# Mutational analysis of a minibinder against a Pseudomonas CdiI immunity protein domain

Target sequence: MLKHPFLNKPYQPKFRHFLSPFDIYDREETLGEIFTTYNINHKRDREKLIKKYIIDKSTDLNYRHRKLLVDTLGDALEDETYDFSQALNQAPGFYCSLPWGWSDMEDPRGFFEDIYRMTNEWWKDDLQKASLEDPSTW

Starting binder sequence: RREELERQFRAVRRKHRPARAELRRIRAQGLSGWRLALITADTVEALDDYSRQMAEIIRQIEELDQ

Co-folded model of the target and the binder:
Amino acid sequence: MLKHPFLNKPYQPKFRHFLSPFDIYDREETLGEIFTTYNINHKRDREKLIKKYIIDKSTDLNYRHRKLLVDTLGDALEDETYDFSQALNQAPGFYCSLPWGWSDMEDPRGFFEDIYRMTNEWWKDDLQKASLEDPSTW
Amino acid sequence: RREELERQFRAVRRKHRPARAELRRIRAQGLSGWRLALITADTVEALDDYSRQMAEIIRQIEELDQ
Repeated sequence: MLKHPFLNKPYQPKFRHFLSPFDIYDREETLGEIFTTYNINHKRDREKLIKKYIIDKSTDLNYRHRKLLVDTLGDALEDETYDFSQALNQAPGFYCSLPWGWSDMEDPRGFFEDIYRMTNEWWKDDLQKASLEDPSTW
Repeated sequence: RREELERQFRAVRRKHRPARAELRRIRAQGLSGWRLALITADTVEALDDYSRQMAEIIRQIEELDQ
């Protein structure tokens, strides 16, 4: 059983956790303003955001955590009928906030496809290492 | 019916209040990035669910008053 990176409990990732680095709650005037400099509807800007905030800042995730997290997104993408705009709905409880305008982004599925593609590219060695192991030994 | 709904609301609120206090405590620690996100993810999800439950119970109580 793989433990959570920071808590004494099982690691149970969800693909929406890829959005967590972009949470601007209580950081609207700093982090939120930085995100306004990007156009989320442009592919190059999507790639810059994914590289900088997901890939480059994931140093606390080891190769096993990365594999399990990426697999949750791969599983979600296999359902071609799933509406990924559902993952962008702001919670009615107001306990997290996506950057301004992201809930209305064009082609939300394409954004998650880009995350999947880029994590498989940049984390390739880590994911390959994990794939050679039996998760039941973790 | 009304009394049971009020009991249910209080039961959910009893879970909601300490979870909210814990989230505020963690966020005040100055963490950022993946560490903050991963530590708080389950608590944020639970709070959202508690908020939805309480809102639904309130809606049902209001229906009884009409």

The target is a CdiI immunity protein domain-containing protein from Pseudomonas, or possibly one domain of it, and the binder is a helical miniprotein of 66 residues. The site on the target includes helix residues H17, F18, S20, P21, I54, K57, S58, D60 and L69. Loops contribute H4, P5, F6, L7, K9, K14, D23, Y25, R27, L61, A91, G93, Y95 and C96.

All structures and effects on binding are computed estimates, presumably reasonable but not measured. Each step mutates the current lead, meaning the best binder design up to that point.

## Step 1: S to D at position 51

The starting design has no reliable placement on the target, so S51, in its second helix, has no assignable contacts. Swap in aspartate and the binder is predicted to bind much like the current lead. Its placement remains uncertain, and the mutation is dropped.

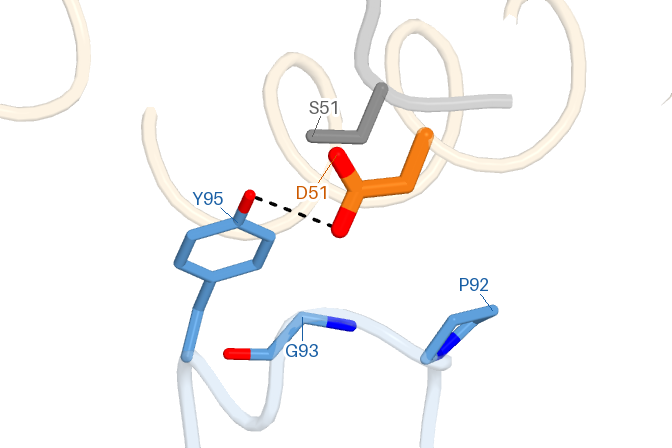
S to D at position 51, with the old side chain in gray, the new one in orange, and target P92, G93 and Y95 in blue. Here and below, any dashes link polar atoms that lie close in one sampled model; the text follows the consensus of the predictions, so the two can differ.

## Step 2: R to K at position 35

Binder R35, also in the second helix, likewise has no defined partner. Lysine is expected to leave the binder about as potent as the current lead. The exchange preserves the positive charge and still yields no dependable complex, so arginine stays.

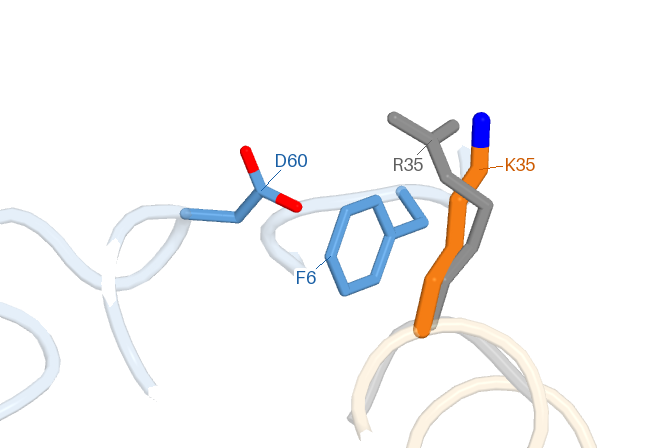
R to K at position 35, with target F6 and D60.

## Step 3: D to K at position 48

This mutation reverses the charge of binder D48, a second-helix residue whose contacts are also undefined. With lysine introduced, predicted affinity rises. The binder now takes a definite position, with K48 lying against target Y95. A plausible reason is that the longer side chain offers the aromatic ring a stretch of hydrocarbon that aspartate lacks. This design becomes the current lead.

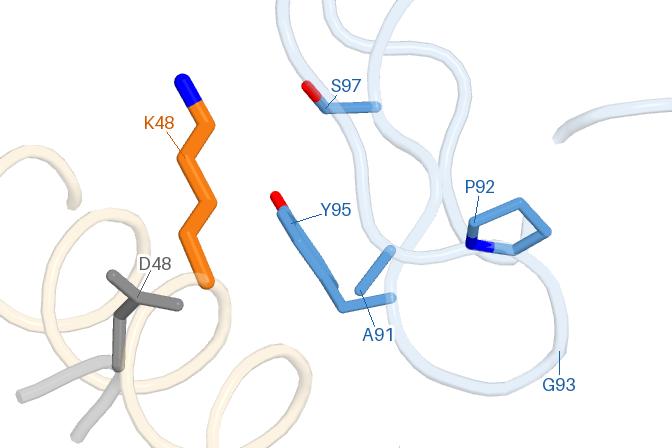
D to K at position 48, with target A91, P92, G93, Y95 and S97.

## Step 4: V to I at position 44

Binder V44, in the second helix, rests against target Y95. The prediction places isoleucine roughly level with the current lead. I44 keeps that contact and also reaches target D23, but a little more hydrocarbon beside a carboxylate probably offers little. Valine is retained.

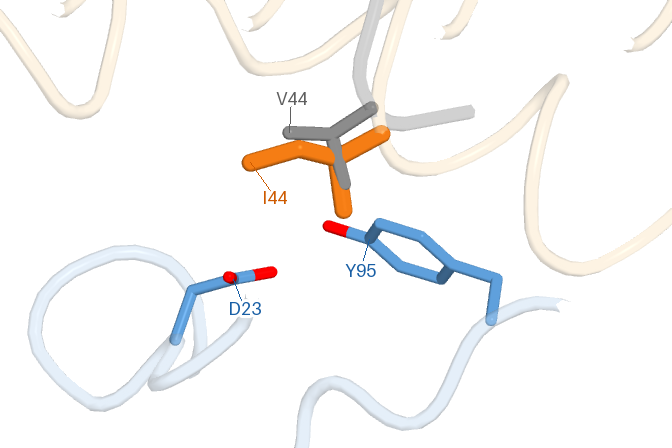
V to I at position 44, with target D23 and Y95.

## Step 5: L to D at position 36

Binder L36, early in the second helix, only grazes target R27. Swap in aspartate and the design ends up a stronger binder in the model. D36 forms a salt bridge with target R27, and this charge pairing is the likely source of the gain.

Elsewhere, binder V44 gains contact with target D23 and binder R52 with target N89. Binder S51 loses a hydrogen bond to the backbone of target Y95, and binder I58 leaves target F94. D36 is carried forward alongside K48.

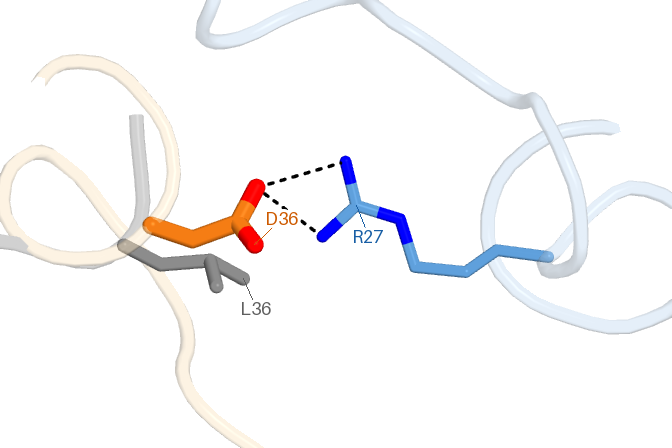
L to D at position 36, with target R27.

## Step 6: R to K at position 35

In the current lead, binder R35 lies against target F6. Lysine is predicted to leave potency about the same. K35 meets F6 too, suggesting that either long side chain can cover the ring, while binder V44 loses contact with target D23. The mutation is not kept.

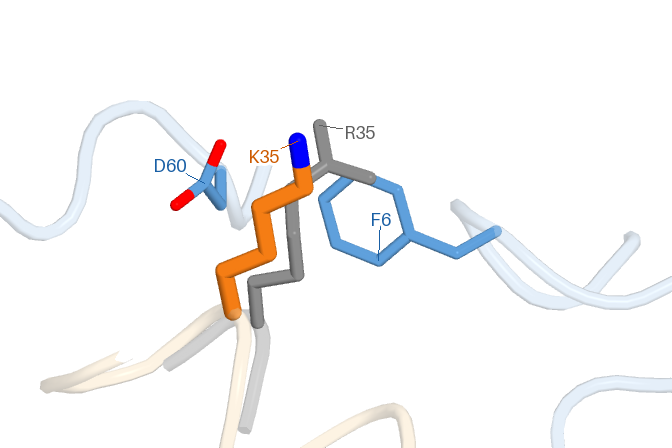
R to K at position 35, with target F6 and D60.

## Step 7: R to Y at position 27

Binder R27, in the first helix, forms a salt bridge with target D23 and a hydrogen bond to the backbone of target Y25. It also touches the target's own R27, bringing like charges together. With tyrosine introduced, computed affinity falls sharply, and the binder can no longer be placed reliably. The salt bridge that tyrosine cannot make may matter more than any relief from repulsion. Arginine stays.

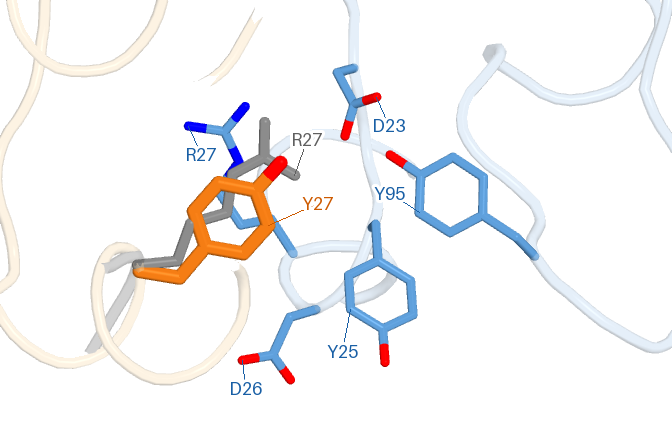
R to Y at position 27, with the variant laid onto the earlier design's pose beside target D23, Y25, D26, R27 and Y95.

## Step 8: R to Q at position 27

Glutamine, polar but neutral, replaces the same binder arginine that pairs with target D23. Modelling places it below the current lead. Q27 keeps the hydrogen bond to the backbone of target Y25 but loses the salt bridge, again suggesting that the positive charge is useful. Contacts also shift around binder W34 and L38, and binder E45 leaves target R16. The mutation is dropped.

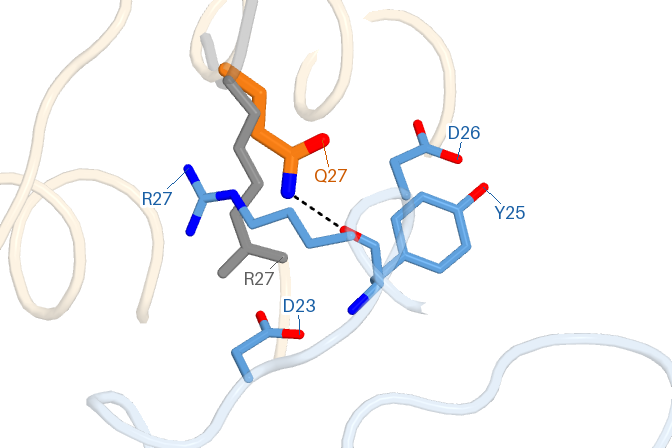
R to Q at position 27, with target D23, Y25, D26 and R27.

## Step 9: A to Y at position 37

Binder A37, in the second helix, sits against target S20 and P21. Swap in tyrosine and the design is expected to bind much like the current lead. Y37 keeps those contacts, reaches target K57 and hydrogen bonds to the backbone of target Y53. Losses elsewhere may offset these gains, notably binder W34 parting from target P21 and S58. Alanine is retained.

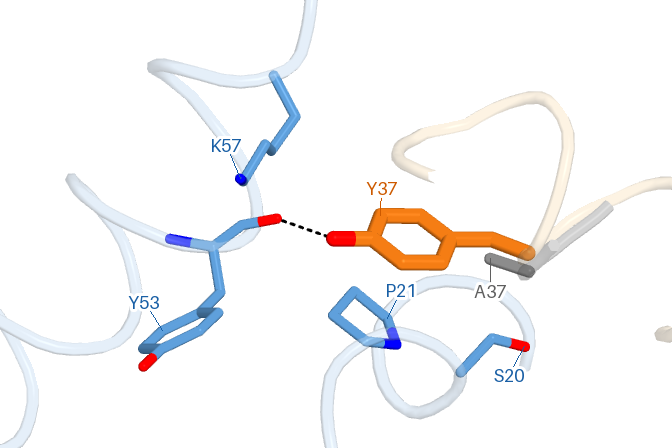
A to Y at position 37, with target S20, P21, Y53 and K57.

## Step 10: K to E at position 48

Binder K48 lies against target Y95, and glutamate reverses its charge. The mutation is predicted to make the binder more potent than the current lead. E48 contacts target A91, and the first helix adjusts. Binder H16 trades a hydrogen bond to the backbone of target F94 for one to target Y95, while binder R27 leans on target Y25 and bonds to the Y95 backbone. Binder F9 and R20 lose contact with target F94 and Y25, respectively.

Because lysine and glutamate both outrank the original aspartate, reach may matter more here than the sign of the charge. The current lead now carries D36 and E48.

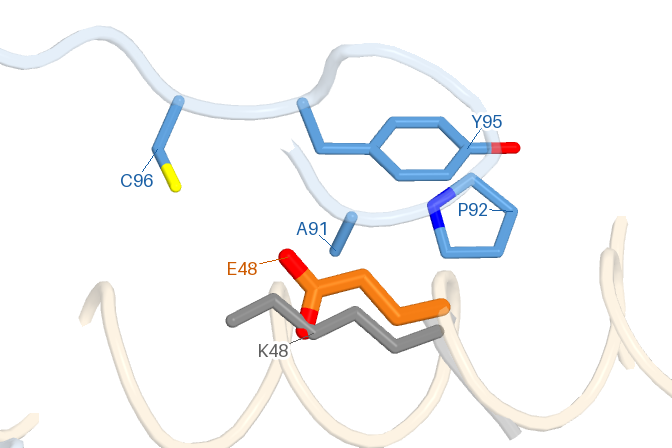
K to E at position 48, with the old binder laid onto the new pose beside target A91, P92, Y95 and C96.

## Step 11: R to K at position 35

Binder R35 still contacts target F6 in the E48 background. With lysine introduced, predicted affinity holds about steady. K35 preserves the contact and the rest of the interface is unchanged, so the two residues appear interchangeable. The current lead keeps arginine.

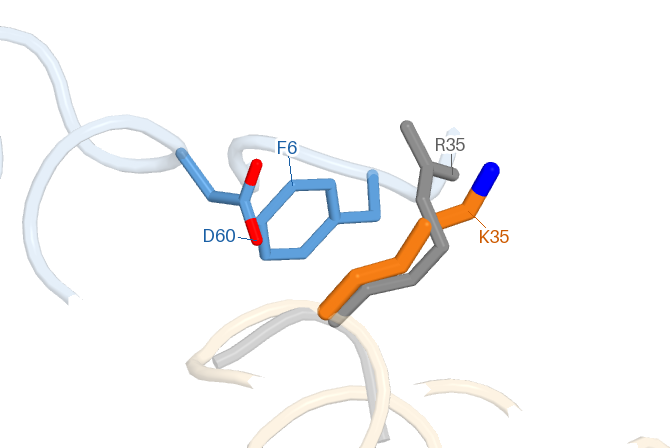
R to K at position 35, with target F6 and D60.

## Step 12: E to L at position 45

Binder E45, in the second helix, forms a salt bridge with target K14 and a hydrogen bond with target H17. The prediction places leucine far below the current lead. L45 finds no lasting partner on the target, and among other shifts binder W34 loses contact with target F6. Leucine can supply neither polar interaction, which probably accounts for the drop. Glutamate stays.

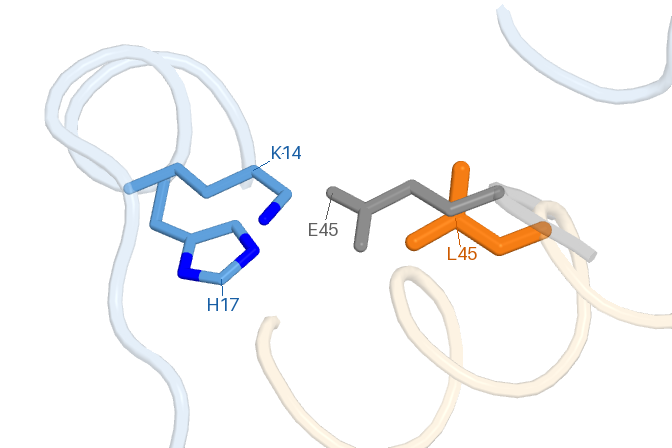
E to L at position 45, with target K14 and H17.

## Step 13: V to F at position 44

Binder V44 now touches target Y95 and C96. Swap in phenylalanine and the design ends up a weaker binder in the model. F44 extends its contacts to target D23 and Y25, but binder R27 and S51 both lose their hydrogen bonds to target Y95. The ring may crowd the region used by binder R27, whereas the smaller isoleucine is tolerated in step 4. Valine is retained.

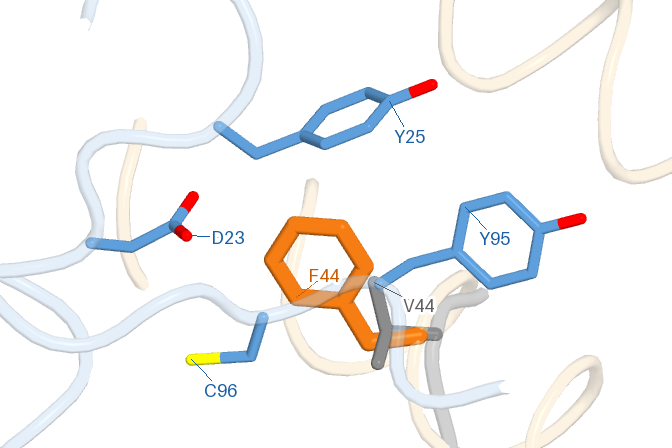
V to F at position 44, with target D23, Y25, Y95 and C96.

## Step 14: R to Y at position 27, D to L at position 36 and E to D at position 48

In the current lead, binder R27 engages target D23, Y25 and Y95, binder D36 pairs with target R27, and binder E48 touches target A91. Together, the mutations are predicted to make the binder far less potent.

Y27 stays against target Y25 but makes a hydrogen bond to target D23 in place of the salt bridge. L36 only brushes target R27, and D48 contacts target F94 and the backbone of target Y95. Binder D42 also loses its packing against target L7 and K9. The missing salt bridges are a likely cause, consistent with earlier steps, although the share of each mutation cannot be separated. None is kept.

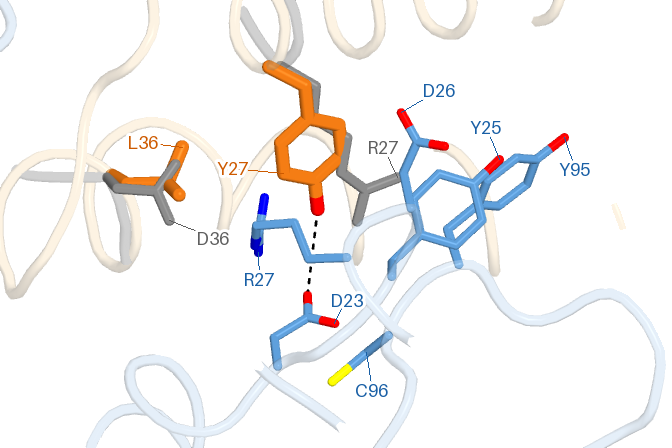
R to Y at position 27 and D to L at position 36, with target D23, Y25, D26, R27, Y95 and C96.

## Step 15: E to T at position 45

Threonine, short and polar, replaces the binder glutamate that engages target K14 and H17. With it introduced, computed affinity falls. T45 makes no persistent contact with the target, and binder S51 loses its hydrogen bond to target Y95. Taken with the leucine result, this suggests that the position needs glutamate's charge and reach. The mutation is dropped.

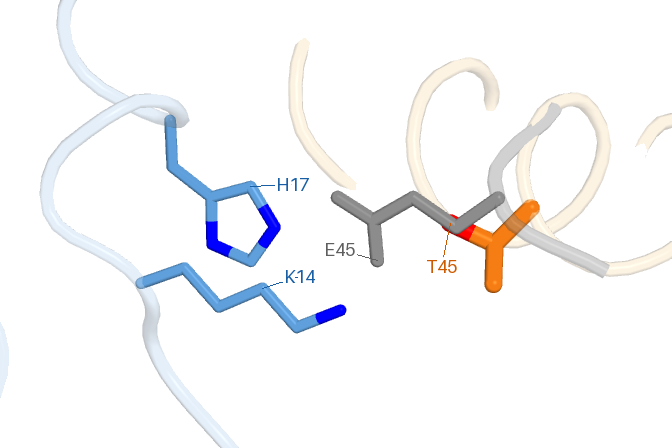
E to T at position 45, with target K14 and H17.

## Step 16: L to Y at position 38

Binder L38, in the second helix, nestles against target F6 and H17. Modelling places tyrosine below the current lead. Y38 keeps those partners, adds target H4, P5 and L61, and hydrogen bonds to target Y11, while binder I39 loses target L7. The contacts do not readily explain the decline, though the larger ring may fit with some strain. Leucine stays.

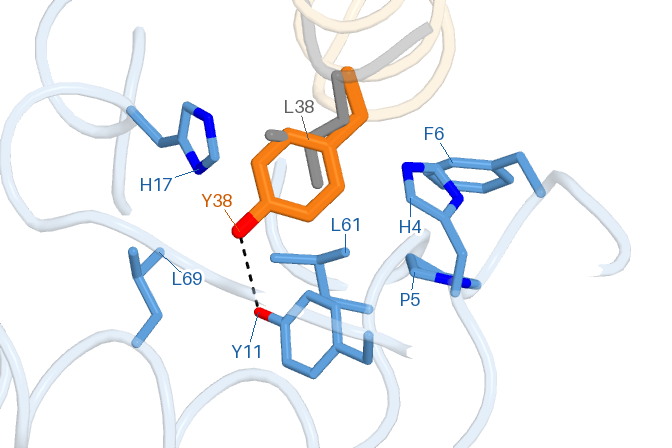
L to Y at position 38, with target H4, P5, F6, Y11, H17, L61 and L69.

## Step 17: R to W at position 20

Binder R20, in the first helix, makes only glancing contact with target Y95. Swap in tryptophan and predicted binding is about that of the current lead. W20 lies against target Y25 and Y95, and binder E48 gains a salt bridge with target R16 and contact with target Y95. Why these additions bring no benefit is unclear. The mutation is not kept.

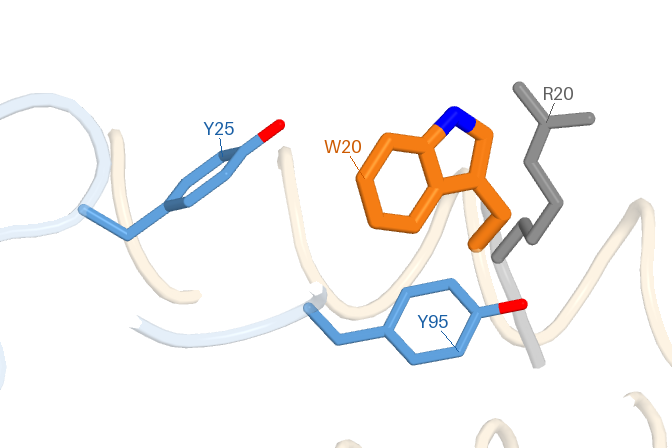
R to W at position 20, with target Y25 and Y95.

## Step 18: A to M at position 37

Methionine lengthens binder A37, which sits against target S20 and P21. It is predicted to make the binder far less potent than the current lead. No reliable complex emerges, so there are no contacts to explain the loss. Size alone is an unlikely cause, since tyrosine is tolerated in step 9, although in an earlier lead and with a hydrogen bond that methionine cannot match. Alanine stays.

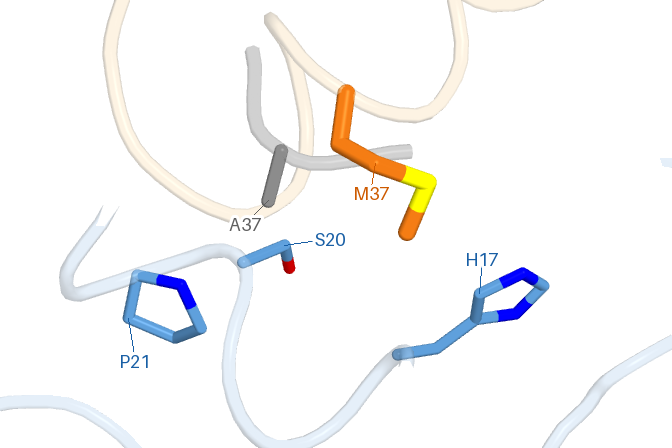
A to M at position 37, with target H17, S20 and P21.

## Step 19: Q to M at position 29, R to K at position 35 and S to D at position 51

Binder Q29, in the first helix, has no consistent target partner. Binder R35 touches target F6, and binder S51 hydrogen bonds to target Y95. With the three mutations introduced, predicted affinity rises.

M29 still lacks a stable contact, and K35 remains on target F6. D51 keeps the hydrogen bond and also presses against target Y95, as binder E48 now does. Closer packing around that tyrosine is a plausible reason, but no single mutation can be credited. K35 alone is neutral, M29 is never tested alone, and D51 alone is neutral in the starting design, which has no defined interface. All three are carried forward.

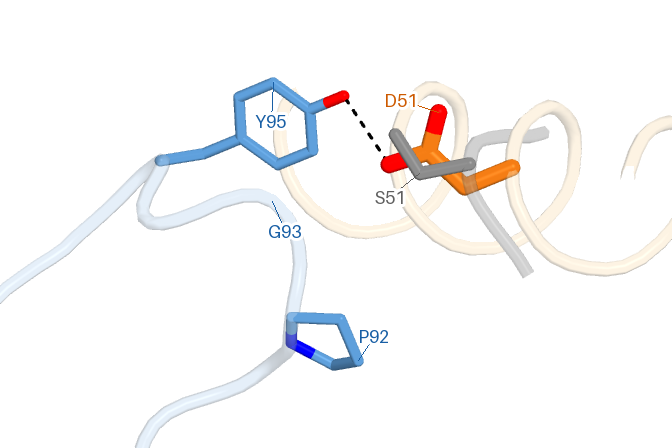
S to D at position 51, with target P92, G93 and Y95.

## The final design

The design from step 19 is the best overall, with a confidently modelled interface and far better predicted binding than the start. It carries Q to M at position 29, R to K at position 35, L to D at position 36, D to E at position 48 and S to D at position 51.

Final binder sequence: RREELERQFRAVRRKHRPARAELRRIRAMGLSGWKDALITADTVEALEDYDRQMAEIIRQIEELDQ

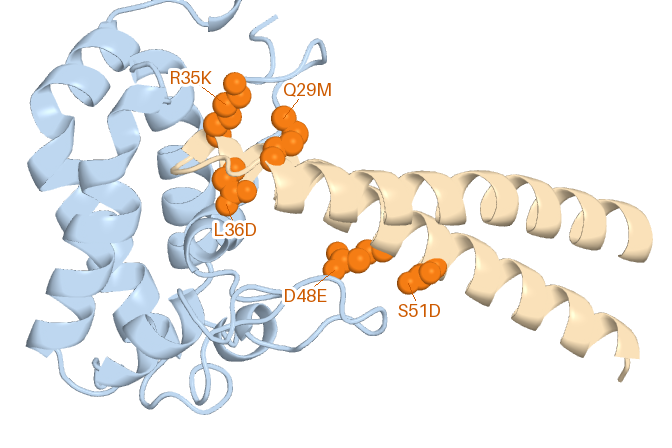
The final complex, with the target in pale blue, the binder in pale orange and the side chains that differ from the start as orange spheres.

## What this target wants from a binder

The predictions favor an interface carried mainly by the binder's second helix, combining a hydrophobic patch with matched charges. Binder W34, never mutated here, sits among target F6, H17, F18, P21, I54, K57, L61 and L69. Binder A37, L38 and I39 extend that patch, and either lysine or arginine at position 35 covers target F6.

The favored charge pairs are binder R27 with target D23, binder D36 with target R27, and binder E45 with target K14. Binder D42 also pairs with target K9, though its importance is untested. Around target Y95, the predictions favor valine or isoleucine at binder position 44 and a long side chain at 48, preferably glutamate, with binder H16, L47 and D51 completing the surroundings.

They disfavor removing the charge at binder position 27 or 45, and placing methionine at 37, tyrosine at 38 or phenylalanine at 44. Larger aromatic side chains often touch more of this target, yet none of those tried improves predicted binding.